Designing a minibinder against an actinomycete CGNR zinc finger protein

The target, a CGNR zinc finger domain-containing protein from Actinomycetes, presents a chemically mixed site. Hydrophobic side chains from helices, strands and loops lie beside charged groups and exposed backbone, so a binder has to cover nonpolar surface while accommodating its polar neighbors.

Target sequence: MDLTSYAELAVLLVNSPDRLTGLEGLRALLEDGGHPRQASRLDRDDLAALRELREELVAVFEAAAEGDEREVVDRLNALLRRHPVHPQISDHDGEAWHMHLTEGGRFSDQYIVGAVMGLAAIVTDLGADRLGLCQASPCRRAYLDTSSNRSRRYCSERCASRANVAAYRARKKTGKEKTGL

Starting binder, 92 residues: MKVFTAIITPDTNLKSVLRKAFSKLGVKVSKDVISFLPVYLWTIFLHEEDLESLTLTIIKDDNGNLRIRVKYIDSKGKVRIRILLGSRRKKR

Here is the predicted structure of the unmutated complex.
């Protein structure tokens, strides 16, 4: 799993509040992600841990959207302190060495470590400004900006299109009123 | 057997050091090693108050097995060692 894939675990959690209202929603999330065995072993402690992580990650993305790089780093460091990593290396395919961040345990522990390490690696490799919240009001979904020119503003093409149409209509409305007949 | 050793501080450009190390050892690593090993080393600095440096040792043995050793002295003066072991999978 590459760097972006781990960081996308954080984006998924931030953007899935409806999946965290109960165990049924969380199990569905895992089943959709191809983890049916882990879905059957979930309990309320896993749910509580992921609900708490989501709140912390929302604060990280909000700090990033405000350009407060120090707060992003401070919050990620706090998460890294609370969730120790015990990595291993392996040669999955006999070709290149890979690093595994966890070796099992609870699903929530694996998820938290992956998400937090993924975000930390994005911030250290690429910068805190890679974490964003959608600018197509009223959408505030989290996203990762992987563009070379740091130009992403929206969580999806749908939101980008919606914002562009709204801006066009606002200019046309203003132009109509200005000409006043 | 090939060995690479470096002293790591919080200010070290860890990606540069790691790329040099793996190149000198003739070891192929995926991007996840280059991205996550620095973050892991940083967590050691986060957990150990007043830690100024650690010693990183990367060893490739004659069978192609990989050992990554991290050594430091904690705030109580005790030597701490963390080891990541990689063994080539045996084919039958």
């Amino acid at each position: 799993m590459d760097l972006t894939s781990y960081a996308e675990l954080a984006v998924l959690l931030v953007n899935s509040p409806d999946r965290l209202t109960g165990l049924e929603g969380l199990r569905a999330l895992l089943e959709d992600g191809g983890h049916p065995r882990q879905a059957s072993r979930l309990d309320r402690d896993d749910l509580a841990a992921l609900r708490e992580l989501r709140e912390e990650l929302v604060a990280v993305f909000e700090a990033a959207a405000e350009g407060d790089e120090r707060e992003v780093v401070d919050r990620l460091n706090a998460l890294l302190r609370r969730h120790p990593v015990h990595p291993q290396i392996s040669d999955h395919d006999g070709e290149a060495w890979h690093m595994h961040l966890t070796e099992g345990g609870r699903f929530s522990d694996q998820y938290i470590v992956g998400a937090v390490m993924g975000l930390a690696a994005i911030v250290t490799d690429l910068g805190a400004d890679r974490l964003g919240l959608c600018q197509a009001s009223p959408c505030r979904r989290a996203y990762l900006d992987t563009s070379s020119n740091r130009s992403r503003r929206y969580c999806s093409e749908r939101c980008a299109s919606r914002a562009n149409v709204a801006a066009y209509r606002a200019r046309k409305k203003t132009g109509k009123e200005k000409t006043g007949l | 057997m090939k060995v690479f050793t470096a002293i790591i501080t919080p200010d070290t450009n860890l990606k540069s050091v790691l790329r040099k190390a793996f190149s000198k050892l003739g070891v192929k690593v995926s991007k996840d090693v280059i991205s996550f090993l620095p973050v892991y080393l940083w967590t050691i600095f986060l957990h150990e108050e007043d830690l100024e440096s650690l010693t990183l040792t990367i060893i490739k043995d004659d069978n192609g097995n990989l050992r990554i050793r991290v050594k430091y002295i904690d705030s109580k003066g005790k030597v701490r060692i963390r080891i990541l072991l990689g063994s080539r999978r045996k084919k039958r």

All structures and outcomes here come from computation, not experiment. The binder meets the target mainly through its second helix, helped by loops and strands. Each step modifies the best design so far and is compared with it.

The first substitution is F36L, in the binder's second helix, where phenylalanine touches target L3, Y6, M99, L101, M117, G118 and A121. It brings a predicted gain and is kept. Leucine holds Y6, M99, L101 and M117, suggesting that a smaller aliphatic side chain fits this hydrophobic pocket more comfortably.

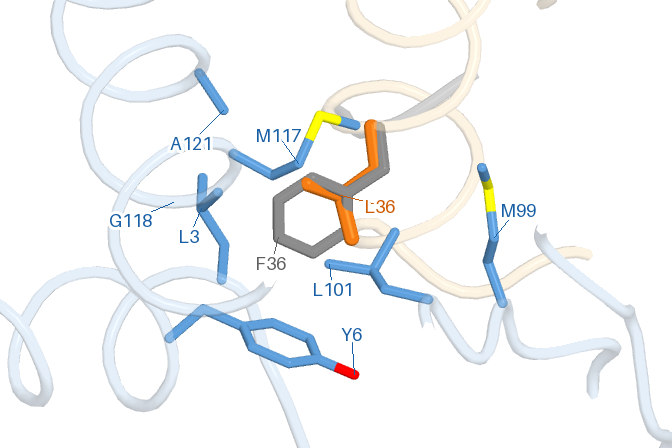
F36L among target L3, Y6, M99, L101 and M117, with the old side chain gray, the new one orange and target residues blue. Each close-up shows one of several predicted models, with close polar atoms joined by dashes; a bond that most other predictions lack is treated as absent in the text.

Next come S30Q and L46N. The loop serine hydrogen-bonds to target H98 and the W97 backbone, while the helical leucine rests on target N77, L80 and R81. The pair scores far below the best design so far. Glutamine keeps only the backbone-to-backbone bond, and asparagine bonds to N77 and R81 but leaves L80. Either lost polar anchoring or lost nonpolar cover could be responsible.

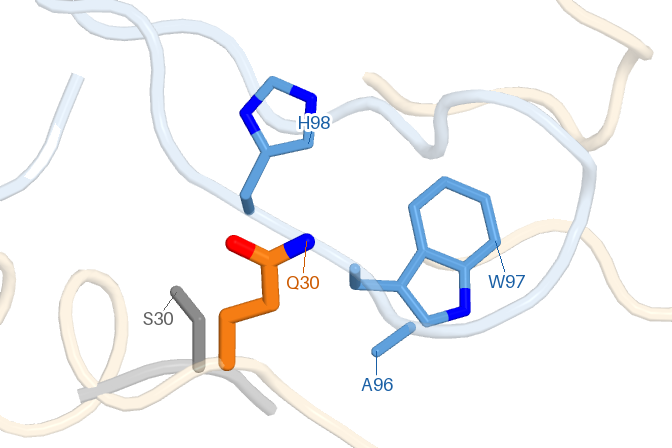
S30Q beside target A96, W97 and H98.

V33M and H47Q alter the second helix, where valine touches target H98 and M99 and histidine only grazes target R81. The design scores above its parent, and both are carried forward. Methionine reaches farther, adding I89 and W97, and glutamine hydrogen-bonds to the L80 backbone. Both are plausible contributors.

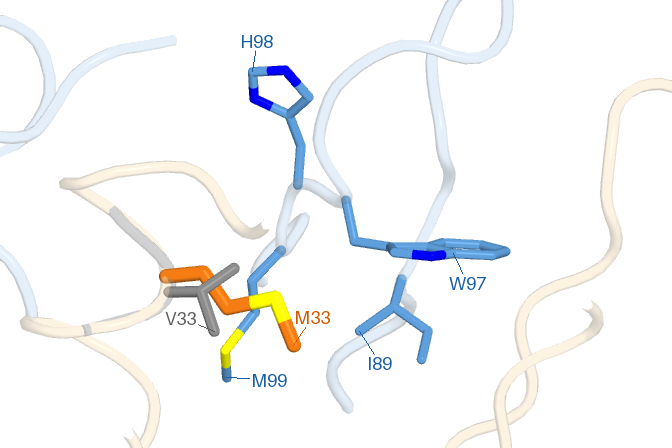
V33M with target I89, W97, H98 and M99.

Y40S and L46P replace a tyrosine lying against target V85, P87 and M99 and the leucine beside target N77 and L80. The predicted loss is large, and the binder cannot be placed reliably. Serine probably leaves the tyrosine's patch uncovered, and proline may disrupt the helix.

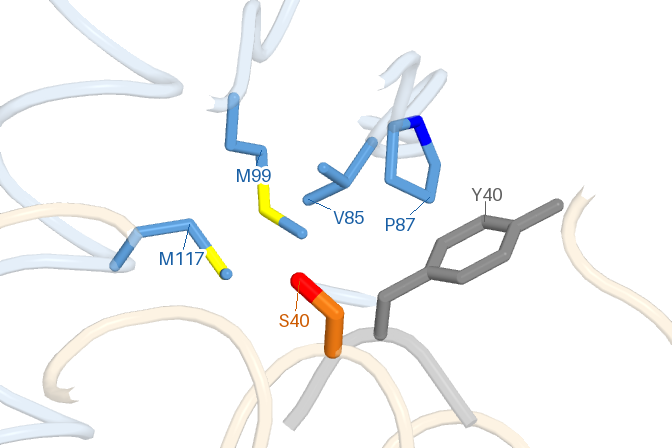
Y40S near target V85, P87, M99 and M117.

L85E, in the binder's fourth strand, is paired with S87K in the following loop. The old residues only brush the target, at I89 and at D91 and W97 respectively. A predicted gain follows, and both stay. The new side chains remain just as peripheral. Binder R89 gains contact with target D91, including a backbone hydrogen bond, but the contacts offer no firm explanation.

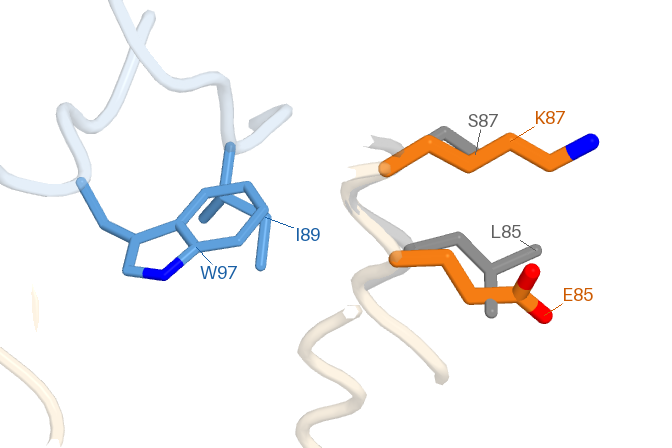
S87K and L85E near target I89 and W97.

Y40E changes the tyrosine over target V85, P87 and M99, while G86L changes a strand glycine that skims target I89 and W97. This variant scores far below the best design so far and has no trustworthy binding geometry. A carboxylate on a nonpolar patch is probably costly, though crowding by the leucine could also matter.

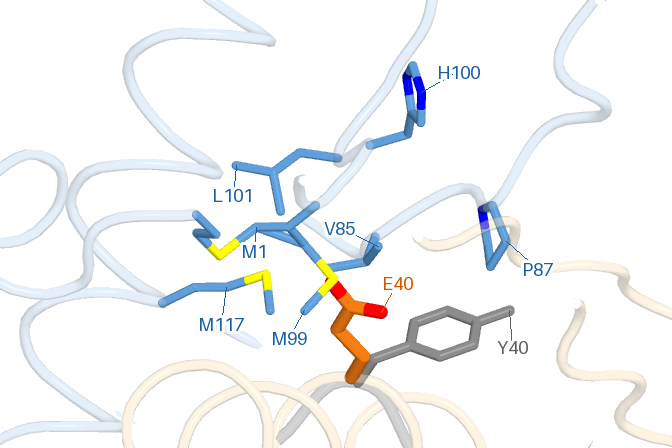
Y40E near target V85, P87, M99, L101 and M117.

The next step combines V27I, at a loop position lightly touching target W97, with L84M, at a strand position against target P87 and I89. The prediction is essentially unchanged, so neither is kept. Both hydrophobic replacements reproduce the old contacts.

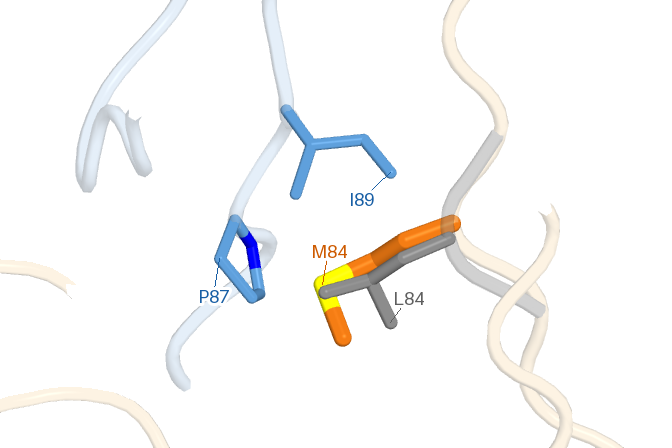
L84M against target P87 and I89.

V27I, at the edge of target W97, is then paired with R67M, whose strand arginine has no consistent target contact. The design scores level with its parent and is set aside. Isoleucine still only grazes W97, and methionine finds no steady partner.

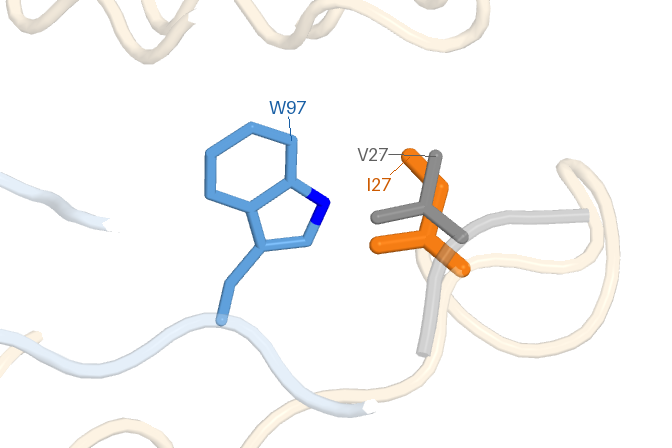
V27I beside target W97.

L36Q alters the leucine nestled among target L3, Y6, M99, L101 and M117. The result is a large predicted loss. Glutamine gives up L3 and Y6, and binder Q47 loses its bond to the target L80 backbone. Since glutamine is close to leucine in size, the likely problem is burying a polar amide.

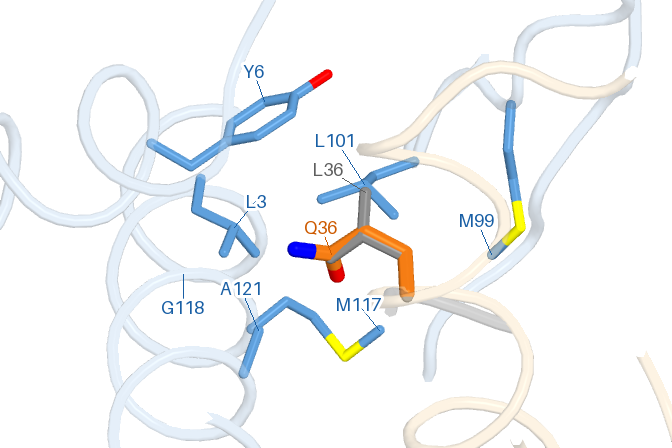
L36Q among target L3, Y6, M99, L101 and M117.

Y40V changes only the tyrosine spanning target V85, P87 and M99. It scores far below the best design so far. Valine reaches P87 alone, and binder Q47 again loses its hydrogen bond. Hydrophobicity is apparently insufficient here without the ring's reach, a reading that also fits the serine and glutamate variants.

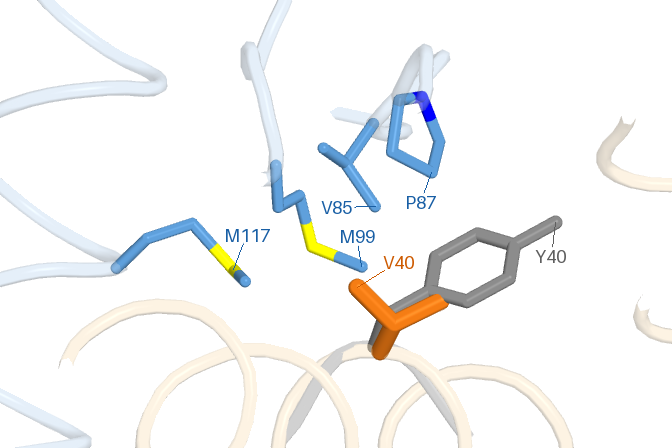
Y40V near target V85, P87, M99 and M117.

A21G, at a first-helix position with no stable target contact, accompanies L84M, over target P87 and I89. There is no appreciable predicted change, and the pair is dropped. Glycine stays out of the interface, and methionine covers the same residues as leucine.

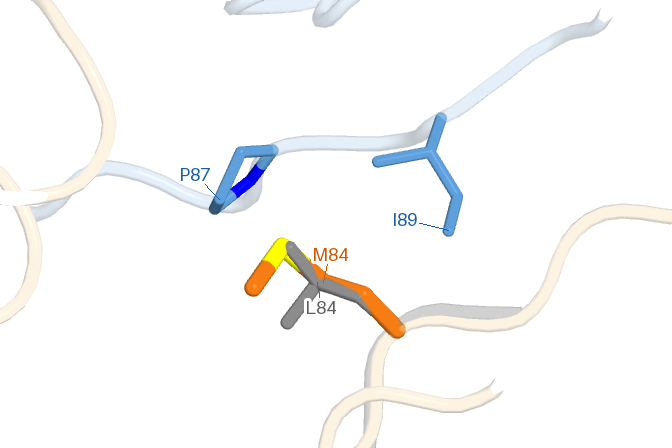
L84M with target P87 and I89.

P38N replaces a second-helix proline that makes no lasting contact with the target. It scores about the same and is not adopted. Asparagine just reaches target T124, probably too lightly to matter.

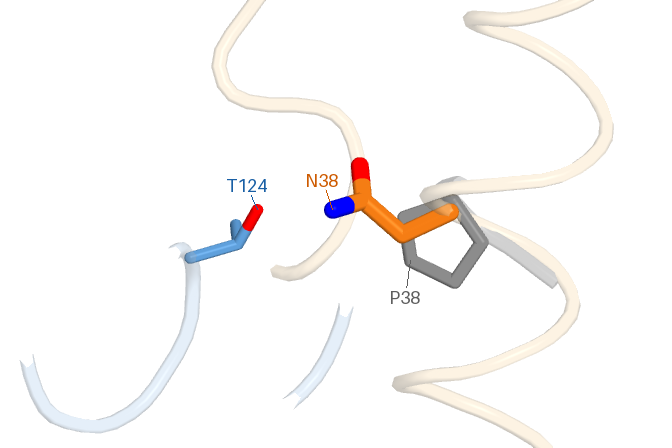
P38N near target T124.

T43S shortens a helical threonine resting on target L80, together with L84M at the strand position facing target P87 and I89. The combination gives a predicted gain and is retained. Serine largely withdraws from L80, methionine keeps leucine's partners, and binder Q47 now touches target P84. The smaller serine may let the helix settle. Earlier pairs containing L84M were neutral, but neither substitution is tested alone, so the cause stays open.

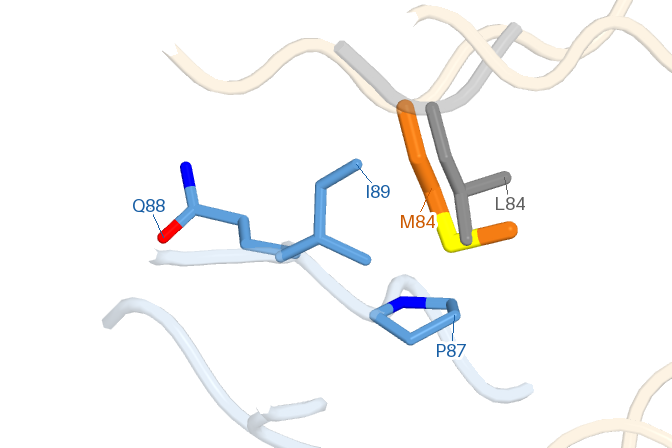
L84M beside target P87, Q88 and I89.

L36W enlarges the leucine in the pocket of target L3, Y6, M99, L101 and M117, and K91N changes a tail lysine that brushes target E95. Together they score below the best design so far. Tryptophan loses M117, and asparagine has no steady contact. An oversized ring would agree with leucine's advantage over phenylalanine, although the lost positive charge may contribute.

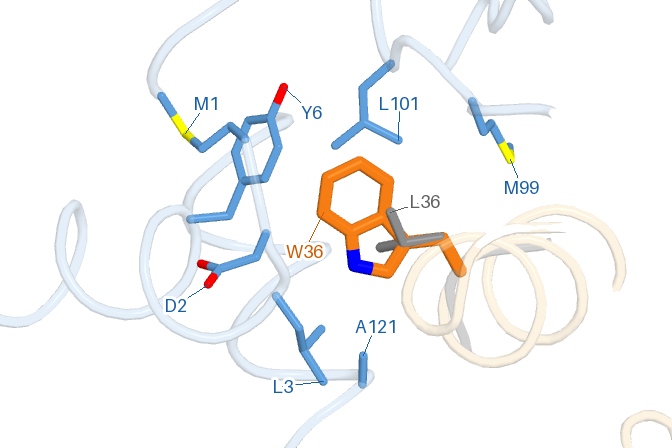
L36W among target L3, Y6, M99, L101 and A121.

R88F and R89E replace neighboring loop arginines. Binder R88 forms a salt bridge with target D91, touches W97 and bonds to the G94 backbone, while binder R89 uses its backbone to bond to D91. The prediction holds steady, and the arginines remain. Phenylalanine keeps only contact with D91, but glutamate preserves the backbone bond and adds another to G94. The salt bridge seems dispensable, or its loss is offset.

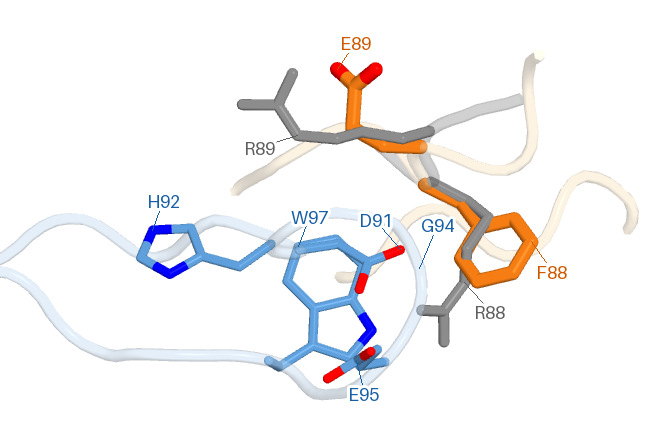
R88F and R89E near target D91, H92, G94, E95 and W97.

M84L restores leucine over target P87 and I89, while R88K changes the arginine that engages target D91, G94 and W97. The variant scores on a par with its parent and is not kept. Leucine makes the same contacts, and lysine retains the salt bridge without G94 or W97, suggesting that those contacts add little.

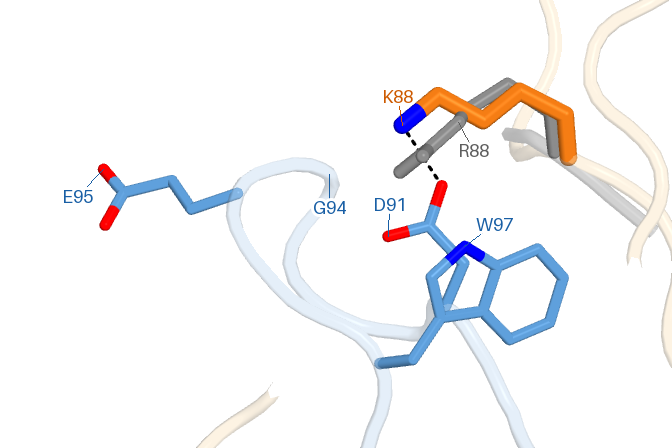
R88K near target D91, G94, E95 and W97.

L36E and L46F replace two helical leucines, one in the pocket around target Y6 and M117, the other against target N77, L80 and R81. A large predicted loss results. The binder shifts: glutamate keeps only M99 and L101, phenylalanine trades R81 for L76 and A120, and binder K15 loses its salt bridge to target D125. A buried charge is a likely cause, consistent with L36Q, but the bulkier ring may share the blame.

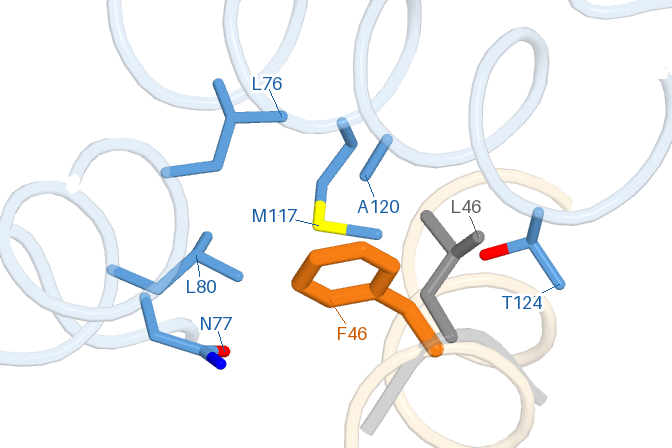
L46F near target L76, N77, L80 and A120, with the old binder overlaid on the new pose.

The best design overall carries V33M, F36L, T43S, H47Q, L84M, L85E and S87K. It scores far above the starting binder, with a confidently predicted interface.

Final binder: MKVFTAIITPDTNLKSVLRKAFSKLGVKVSKDMISLLPVYLWSIFLQEEDLESLTLTIIKDDNGNLRIRVKYIDSKGKVRIRIMEGKRRKKR

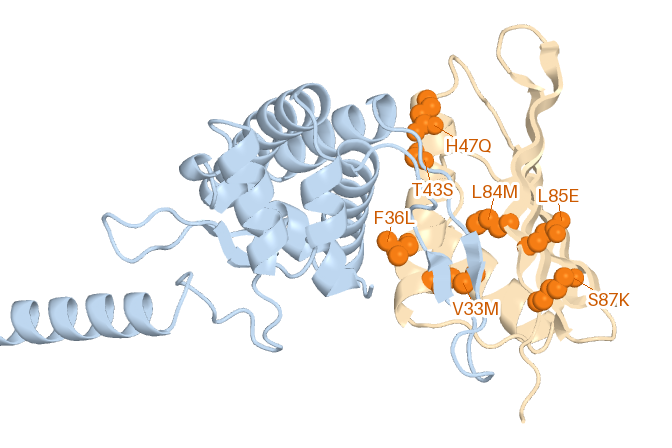
The final complex, with the target pale blue, the binder pale orange and side chains that differ from the start as orange spheres.

The predictions favor a helix with well-fitted hydrophobic side chains at its center. The clearest preferences are leucine at binder position 36, for the pocket of target L3, Y6, M99, L101 and M117, and tyrosine at 40, across target V85, P87 and M99. They argue against polar or bulky aromatic residues at 36 and small or charged ones at 40.

With less certainty, because these positions changed only in pairs, they favor methionine at binder position 33 reaching target I89 and W97, leucine at 46 over target L80, glutamine at 47 bonding to the L80 backbone, and serine at 30 bonding to the W97 backbone. Binder position 84 appears to accept leucine or methionine, and the arginines at 88 and 89 look replaceable. Binder K15 and S35 make polar contacts with target D125, but their importance is untested.